The surface that this nanobody covers consists of the edge and face of a β-sheet, with neighbouring helices and loops, on a DUF4252 domain-containing protein from Barnesiella. The sequence shown may be a single domain of that protein. All structures here are models, and every effect on binding is computed from them, not measured.

Target: MLVMKRLYKILITSLLLVGTSVAQAQEGLAIAPLFAGQYNHDKQAVVVLIKGDKLKEYHLSLFRSIAITDRPDDVALFEAAVRADSSKANNSETVKSGNNTIAGYYQLPPASPGGENRFILFRKLSPDDATLIYLEGHTQLDRLIKLFINKKQ

Starting nanobody: QVQLVESGGGSVQAGGSLRLSCAASGNTFKRYAMGWFRQAPGKEREGVAALIGYAGITYYADSVKGRFTVSLDNAKNTVYLQMNSLKPEDTALYYCAAGRIVVDDLDSFKGNADYWGQGTQVTVSA

Computed backbone of the complex, before any changes:
Amino acid sequence: MLVMKRLYKILITSLLLVGTSVAQAQEGLAIAPLFAGQYNHDKQAVVVLIKGDKLKEYHLSLFRSIAITDRPDDVALFEAAVRADSSKANNSETVKSGNNTIAGYYQLPPASPGGENRFILFRKLSPDDATLIYLEGHTQLDRLIKLFINKKQ
Amino acid sequence: QVQLVESGGGSVQAGGSLRLSCAASGNTFKRYAMGWFRQAPGKEREGVAALIGYAGITYYADSVKGRFTVSLDNAKNTVYLQMNSLKPEDTALYYCAAGRIVVDDLDSFKGNADYWGQGTQVTVSA
Repeated sequence: MLVMKRLYKILITSLLLVGTSVAQAQEGLAIAPLFAGQYNHDKQAVVVLIKGDKLKEYHLSLFRSIAITDRPDDVALFEAAVRADSSKANNSETVKSGNNTIAGYYQLPPASPGGENRFILFRKLSPDDATLIYLEGHTQLDRLIKLFINKKQ
Repeated sequence: QVQLVESGGGSVQAGGSLRLSCAASGNTFKRYAMGWFRQAPGKEREGVAALIGYAGITYYADSVKGRFTVSLDNAKNTVYLQMNSLKPEDTALYYCAAGRIVVDDLDSFKGNADYWGQGTQVTVSA
């Protein structure tokens, strides 16, 4: 029973995350390789993929995230990828502590004409802990910040 | 390593309300997605709701949408399931779960959940 459950988990995770992690809308972003499946079996990572009607109330079609804990090398990797993609943003908001950027929220134009806006939400909780969120939808950055960052509104 | 304890189950008449609690150990909501599941006698365990705490995302099974609300109290390290307009079909043993992999739907969450509570019984009489 336990062995079957573990094999089922591995199979479902590998099939769904690998097959869907190469989503074409993320193509060309420096963060895209981070979602290609390398965190699926990392016990210090939480990997989320949600799409479709579950996101309708958020005006989103895609929600992907990786939250990592006790992984300083991966935090640095996330920071570098987000910094590289930040130059593509047409709207952004950052939070700093001294010279250190601890959060970055970026709206990117659609990957193709007529497509949905793309969003990168990054939070560095410590040198060892970070959350990276990638979103697609017909919405704007200020609404997403209210929804996910400043939820009391 | 993670301990989950459900409470708040009981018996109510149709149309009534109950609030379930899931107390979690440590920094569970920073490290896991949380889910509510239920199992009626003779049926497969099915998904009810999910919460991605670090992102504030919630979603629900169609059968409970609009009637059930999941919420989080970080100070108490507790996730809640508020159940309103209860129906006899909601009768089940309710479980909370924590998982690191949440892909697309509640069935994928169920298949990938790392930790489960012991469950709390909800009985809705006609």

Residues are numbered sequentially along each chain, without an antibody numbering scheme. At the outset, the binder's CDR2 lies across the sheet and reaches the helices, while its CDR3 runs alongside the target strand bearing Val47 and Leu49. Each candidate is made from the best design so far, the incumbent, and judged against it.

The first candidate has leucine in place of Ile57, in the binder's CDR2, and predicted binding goes up. Isoleucine rests against the target's Tyr58, Phe63 and Phe148. Leucine keeps these partners and also reaches the target's Ile50 and Leu55. It branches one carbon farther from the backbone, which probably fits this hydrophobic patch more fully. The change is carried forward.

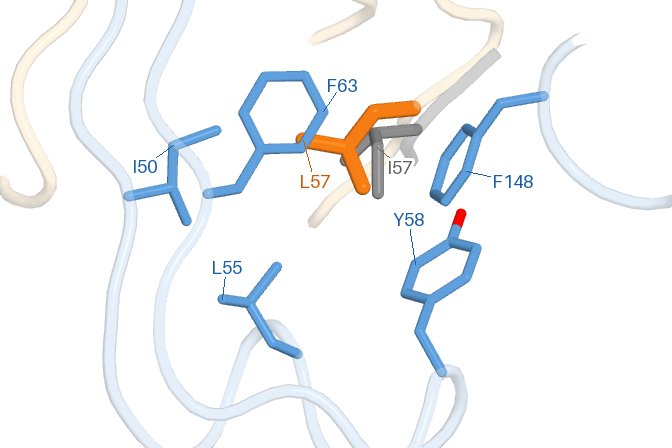
Leucine in place of Ile57, with the old side chain gray, the new one orange, and the target's Ile50, Leu55, Tyr58, Phe63 and Phe148 blue. Dashes in these pictures mark polar contacts in a single prediction; the text follows the consensus of the predictions, so the two can differ.

Under phenylalanine in place of Tyr54, also in CDR2, modelled binding is worse. The ring still covers the target's Val46, Ala67 and Thr131, but contact with Ser65, including a hydrogen bond, is lost, as is a backbone hydrogen bond to the target's Arg123. Since the side chains differ only by a hydroxyl, that group appears to help anchor the ring. Tyrosine stays.

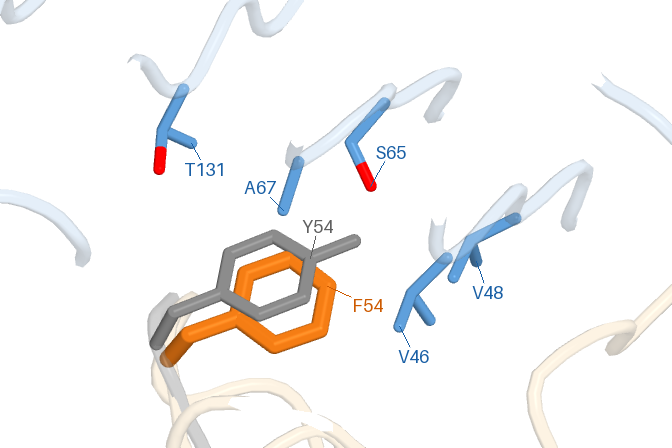
Phenylalanine in place of Tyr54, beside the target's Val46, Ser65, Ala67 and Thr131.

With serine in place of Thr58 in CDR2, predicted binding comes out about equal to the incumbent's. Threonine bonds to the target's Tyr58 through both backbone and side chain. Serine retains only the backbone hydrogen bond, which suggests that the side-chain bond adds little. Threonine is kept.

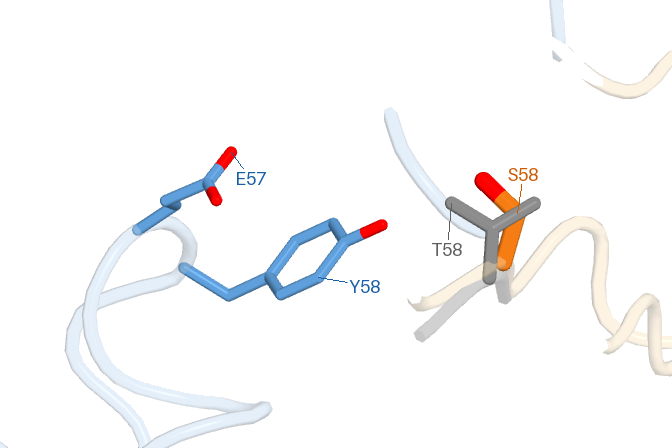
Serine in place of Thr58, near the target's Glu57 and Tyr58.

The next candidate combines arginine in place of Lys30, in CDR1, with leucine in place of Ile101, in CDR3, and computed binding rises. Lysine has no lasting partner, whereas arginine forms a salt bridge with the target's Asp129. Leucine preserves isoleucine's contact with the target's Asn40 and adds Val47. Elsewhere, the binder's Arg100 settles against the target's Ala45, and its Asp104 loses a backbone hydrogen bond to the target's Lys54. Either change could account for the gain, and both pass into the incumbent.

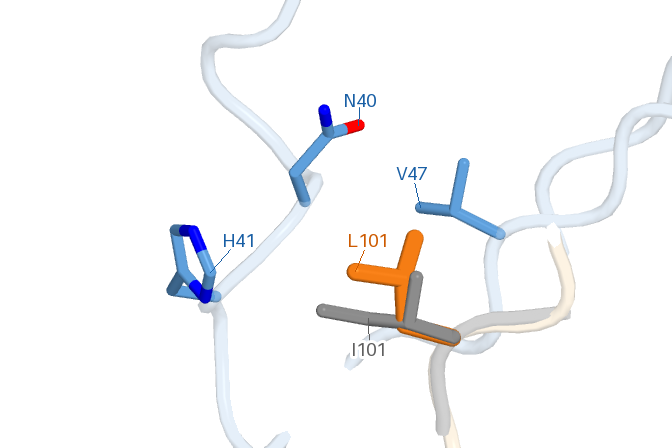
Leucine in place of Ile101, with the target's Asn40, His41 and Val47.

Under alanine in place of Gly99, in CDR3, binding is predicted to be better. Both residues merely graze the target's Val46, so the contacts offer no explanation. Alanine restricts a backbone more than glycine does and might steady the loop. It is adopted.

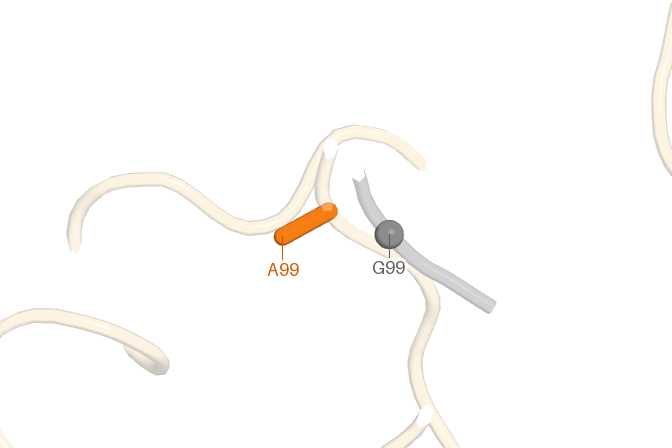
Alanine in place of Gly99, with no target residue close enough to be drawn.

With valine in place of Arg30 and serine in place of Asp104, in CDR1 and CDR3, modelled binding is weaker than the incumbent's. In the incumbent's model, Arg30 now hydrogen-bonds to the backbone of the target's Ile68 and leans on Leu125; valine only brushes Val46 and Thr69. Asp104 pairs its backbone with the target's Leu49, lies against Lys51, bonds to that residue's backbone and forms a salt bridge with Lys54. Serine keeps just backbone bonds, to Leu49 and Lys54. Either loss may matter, and neither change is kept.

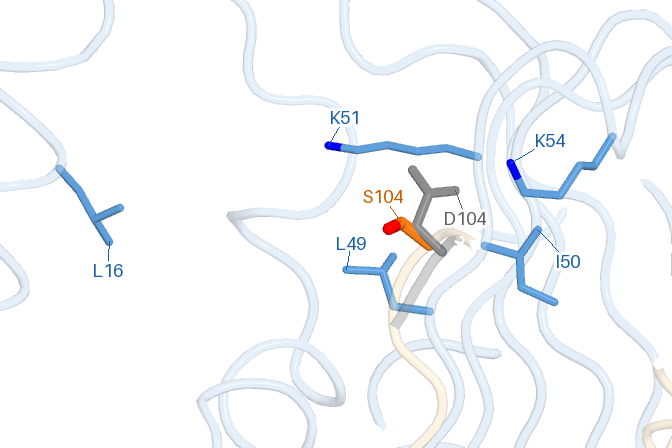
Serine in place of Asp104, near the target's Leu49, Ile50, Lys51 and Lys54.

Proline in place of Asp104 and serine in place of Asp107, both in CDR3, send predicted binding sharply down. The candidate cannot be placed reliably on the target, so its contacts are unknown. Asp107 has no regular partner in the incumbent. Proline lacks both the charge that Asp104 offers the target's Lys54 and an amide hydrogen for strand pairing, making it the likelier, though unproven, cause. The pair is discarded.

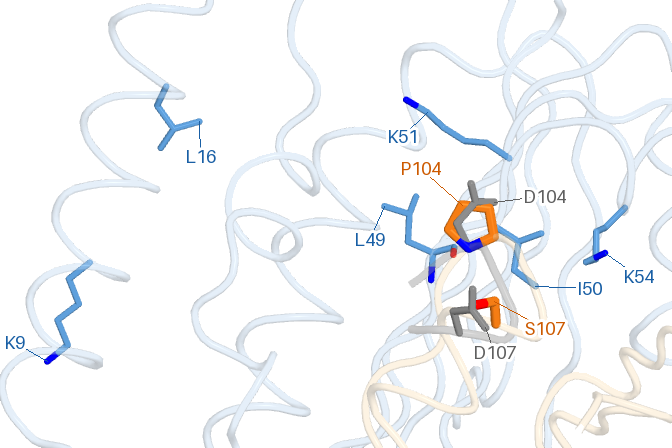
Proline in place of Asp104 and serine in place of Asp107, with the target's Leu49, Ile50, Lys51 and Lys54.

Under leucine in place of Tyr59, in CDR2, computed binding is essentially unaffected. Tyrosine lies against the target's Ile50 and Lys54, leucine against Ile50 alone. The binder's Leu57 also slips from the target's Ile50 and Leu55, and its Asp104 loses the bond to the target's Lys51 backbone. A nonpolar side chain seems sufficient at position 59 despite these losses, but the incumbent stands.

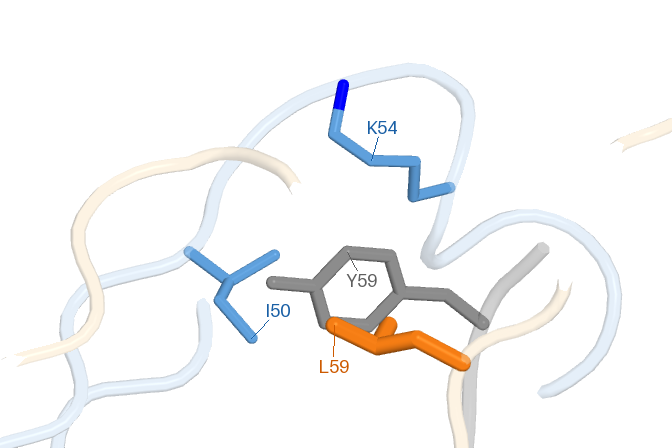
Leucine in place of Tyr59, beside the target's Ile50 and Lys54.

With glutamine in place of Tyr59, predicted binding comes out far weaker than the incumbent's. Glutamine makes only glancing contact with the target's Ile50 and Lys54. The backbone bond from the binder's Thr58 to the target's Tyr58 disappears, along with the salt bridge from the binder's Asp104. Given that leucine is tolerated, a polar amide probably fails to provide the hydrophobic cover that Ile50 needs. Tyrosine remains.

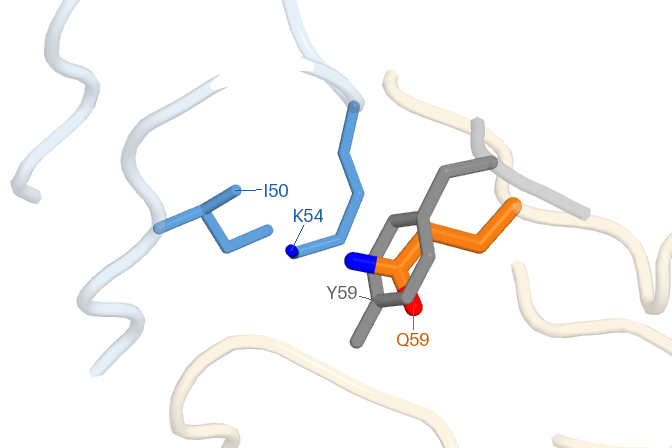
Glutamine in place of Tyr59, beside the target's Ile50 and Lys54.

Histidine in place of Ala55 and proline in place of Leu57, both in CDR2, bring a large fall in modelled binding. Alanine sits against the target's Phe63; histidine instead meets Thr131 and hydrogen-bonds to the backbone of Phe148. Proline keeps leucine's partners except the target's Leu55. The binder's Asp104 gains a backbone bond to the target's Lys54, but its Tyr54 comes away from the target's Val46 and Ser65, suggesting a distorted loop. Both changes are dropped.

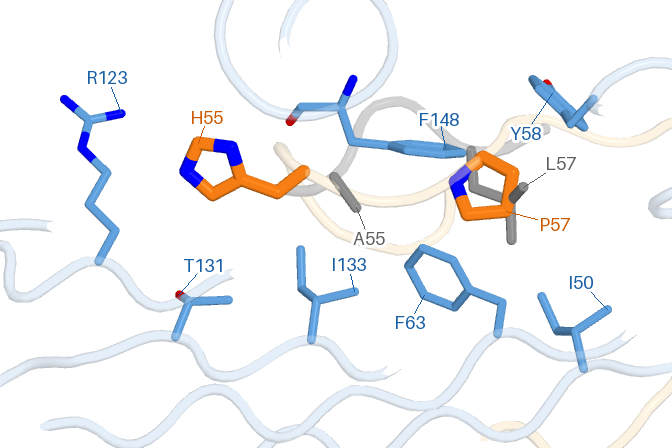
Histidine in place of Ala55 and proline in place of Leu57, among the target's Ile50, Tyr58, Phe63, Thr131 and Phe148.

Under proline in place of Leu57 alone, predicted binding is far worse. Proline touches the target's Tyr58, Phe63 and Phe148 but misses Ile50 and Leu55. The binder's Tyr54 again loses the target's Val46 and Ser65, and a new salt bridge between the binder's Lys65 and the target's Glu57 does not compensate. Proline thus suffices for a large loss without histidine, probably because its constrained backbone reshapes CDR2. Leucine stays.

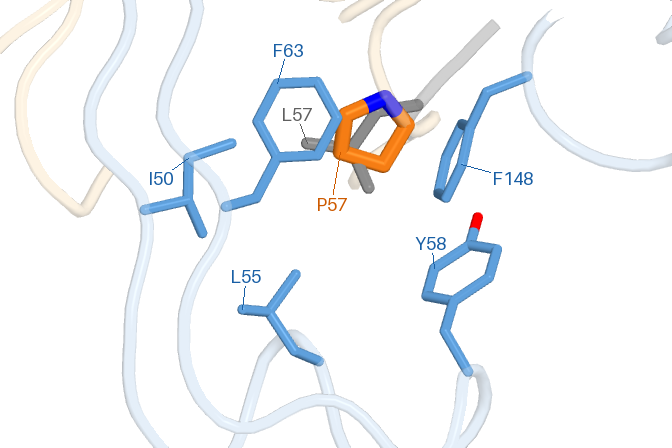
Proline in place of Leu57, with the target's Ile50, Leu55, Tyr58, Phe63 and Phe148.

With asparagine in place of Tyr54 and histidine in place of Tyr59, computed binding is much weaker than the incumbent's. Asparagine gives up tyrosine's broad hold on the sheet and scarcely reaches the target's Ala67. Histidine keeps the target's Lys54 but not Ile50. The binder's Arg31, Leu57 and Thr58 lose contacts too. Smaller, more polar side chains plausibly leave both nonpolar sites poorly covered, though the cost cannot be divided between them. Both tyrosines are retained.

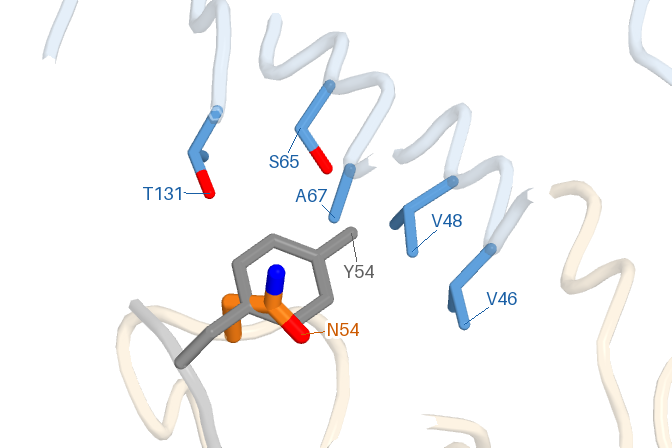
Asparagine in place of Tyr54, near the target's Val46, Ser65, Ala67 and Thr131.

Leucine in place of Asp104 and tryptophan in place of Asp105, in CDR3, lower predicted binding greatly. Leucine keeps the backbone pairing with the target's Leu49 and still touches Lys51, but loses aspartate's hydrogen bond there and its salt bridge with Lys54. Tryptophan, replacing a residue with no stable contact, lands on the target's Ile50 and Lys54. The binder's Leu57 and Tyr59 both lose Ile50, while its Lys65 pairs with the target's Glu57. Lost charge pairing and crowding of CDR2 are both possible causes. Neither change survives.

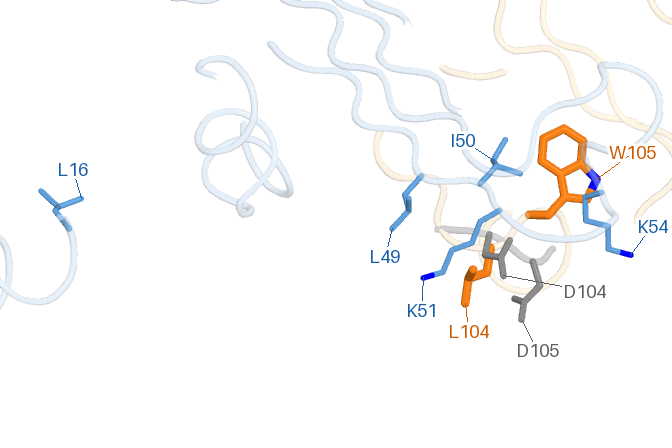
Leucine in place of Asp104 and tryptophan in place of Asp105, with the target's Leu49, Ile50, Lys51 and Lys54.

Under lysine in place of Arg31, in CDR1, modelled binding is practically unchanged. Arginine rests on the target's Thr69 and forms a salt bridge with Asp70, whereas lysine just skims Val46 and Thr69. The bridge appears dispensable, perhaps because water competes for both charges. The incumbent keeps arginine.

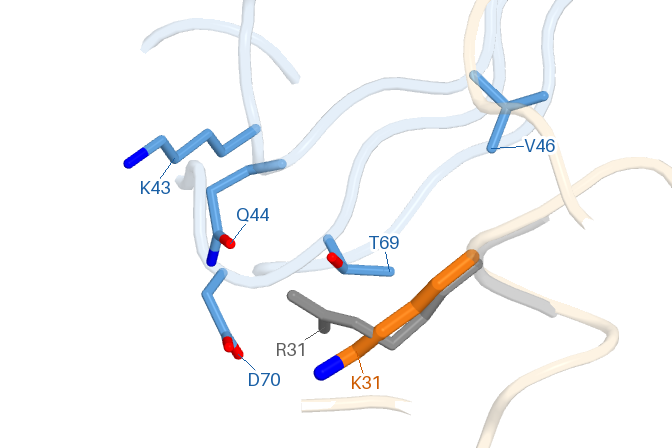
Lysine in place of Arg31, near the target's Val46, Thr69 and Asp70.

With phenylalanine in place of both Arg100 and Asp107, in CDR3, predicted binding comes out far below the incumbent's. Position 100 still touches the target's Lys43 and pairs its backbone with Val47, and position 107 still has no settled partner. Elsewhere, the binder's Tyr54, Asp105 and Leu106 gain contacts, while its Arg31 loses the salt bridge and its Leu57 leaves the target's Ile50 and Leu55. Similar losses are tolerated in other candidates, so the contacts do not explain a drop this large. The pair is set aside.

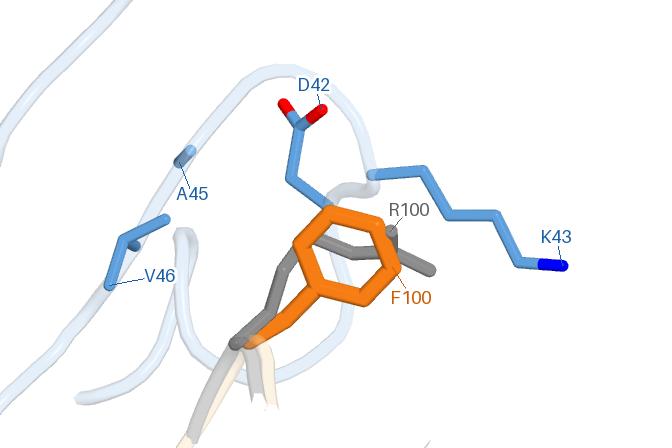
Phenylalanine in place of Arg100, with the target's Asp42, Lys43, Ala45 and Val46.

Glutamate in place of Arg31 leaves computed binding about where it is. The salt bridge with the target's Asp70 goes, glutamate only brushes Val46 and Thr69, and the binder's Arg100 gains a hydrogen bond to the target's Lys43 backbone. Tolerance of a reversed charge strengthens the inference that position 31 contributes little. The change is not adopted.

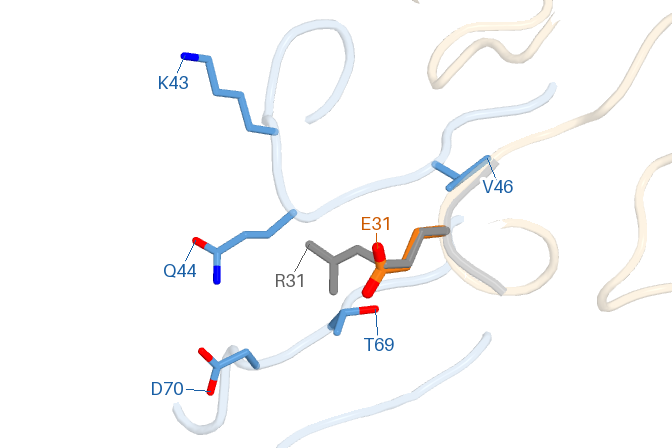
Glutamate in place of Arg31, near the target's Lys43, Val46, Thr69 and Asp70.

Under serine in place of Ala55, in CDR2, predicted binding is much the same. Both small side chains sit against the target's Phe63, and the added hydroxyl seems to fit without finding a partner. Alanine stays.

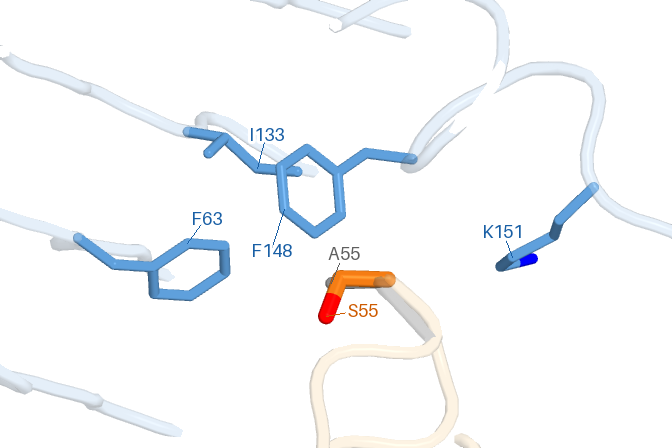
Serine in place of Ala55, with the target's Phe63, Ile133, Phe148 and Lys151.

With leucine in place of Ala99 and proline in place of Val103, in CDR3, modelled binding is weaker than the incumbent's. Before and after, position 99 hardly meets the target's Val46 and position 103 hardly meets Leu49, so the contacts reveal no cause. Extra bulk or a constrained backbone might disturb the loop's fit along the strand. Neither change is kept.

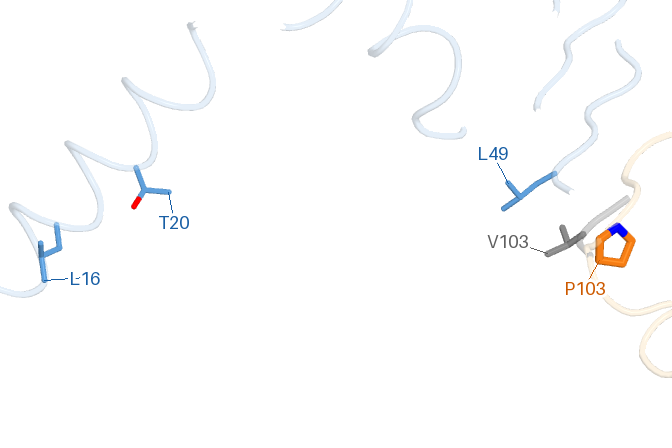
Proline in place of Val103, near the target's Leu16, Thr20 and Leu49.

The best design overall therefore differs from the start by Arg30, Leu57, Ala99 and Leu101. Its interface is modelled with confidence, and it is predicted to bind far better than the starting nanobody.

Final nanobody: QVQLVESGGGSVQAGGSLRLSCAASGNTFRRYAMGWFRQAPGKEREGVAALIGYAGLTYYADSVKGRFTVSLDNAKNTVYLQMNSLKPEDTALYYCAAARLVVDDLDSFKGNADYWGQGTQVTVSA

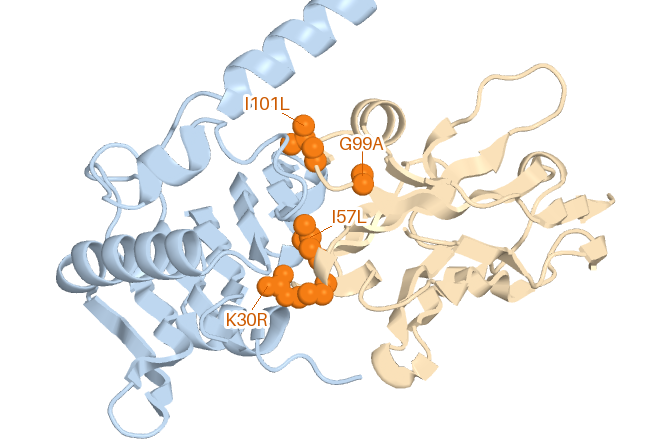
The whole final complex, with the target pale blue, the binder pale orange and the side chains that differ from the start as orange spheres.

For this target, the predictions favor a CDR2 that covers the nonpolar surface closely. Binder position 57 is best served by leucine, reaching the target's Ile50, Leu55, Tyr58, Phe63 and Phe148. Position 54 favors tyrosine, with its ring on the sheet and its hydroxyl at the target's Ser65. Position 59 calls for a hydrophobic side chain, tyrosine or leucine, over the target's Ile50. Small residues suit binder position 55, and position 58 accepts threonine or serine.

In CDR3, the favored designs pair the backbones of binder residues 100, 102 and 104 with the target's Val47 and Leu49, and prefer alanine to glycine at 99. Aspartate at 104, facing the target's Lys51 and Lys54, appears worth keeping, although it is never changed alone. The binder's Arg30 and Leu101 are favored as a pair, while position 31 tolerates either charge.

The models argue against proline at binder position 57, glutamine at 59 and removal of the hydroxyl at 54. On the less certain evidence of paired changes, they also discourage prolines in the strand-pairing stretch of CDR3 and bulky hydrophobic groups in place of that loop's charged residues.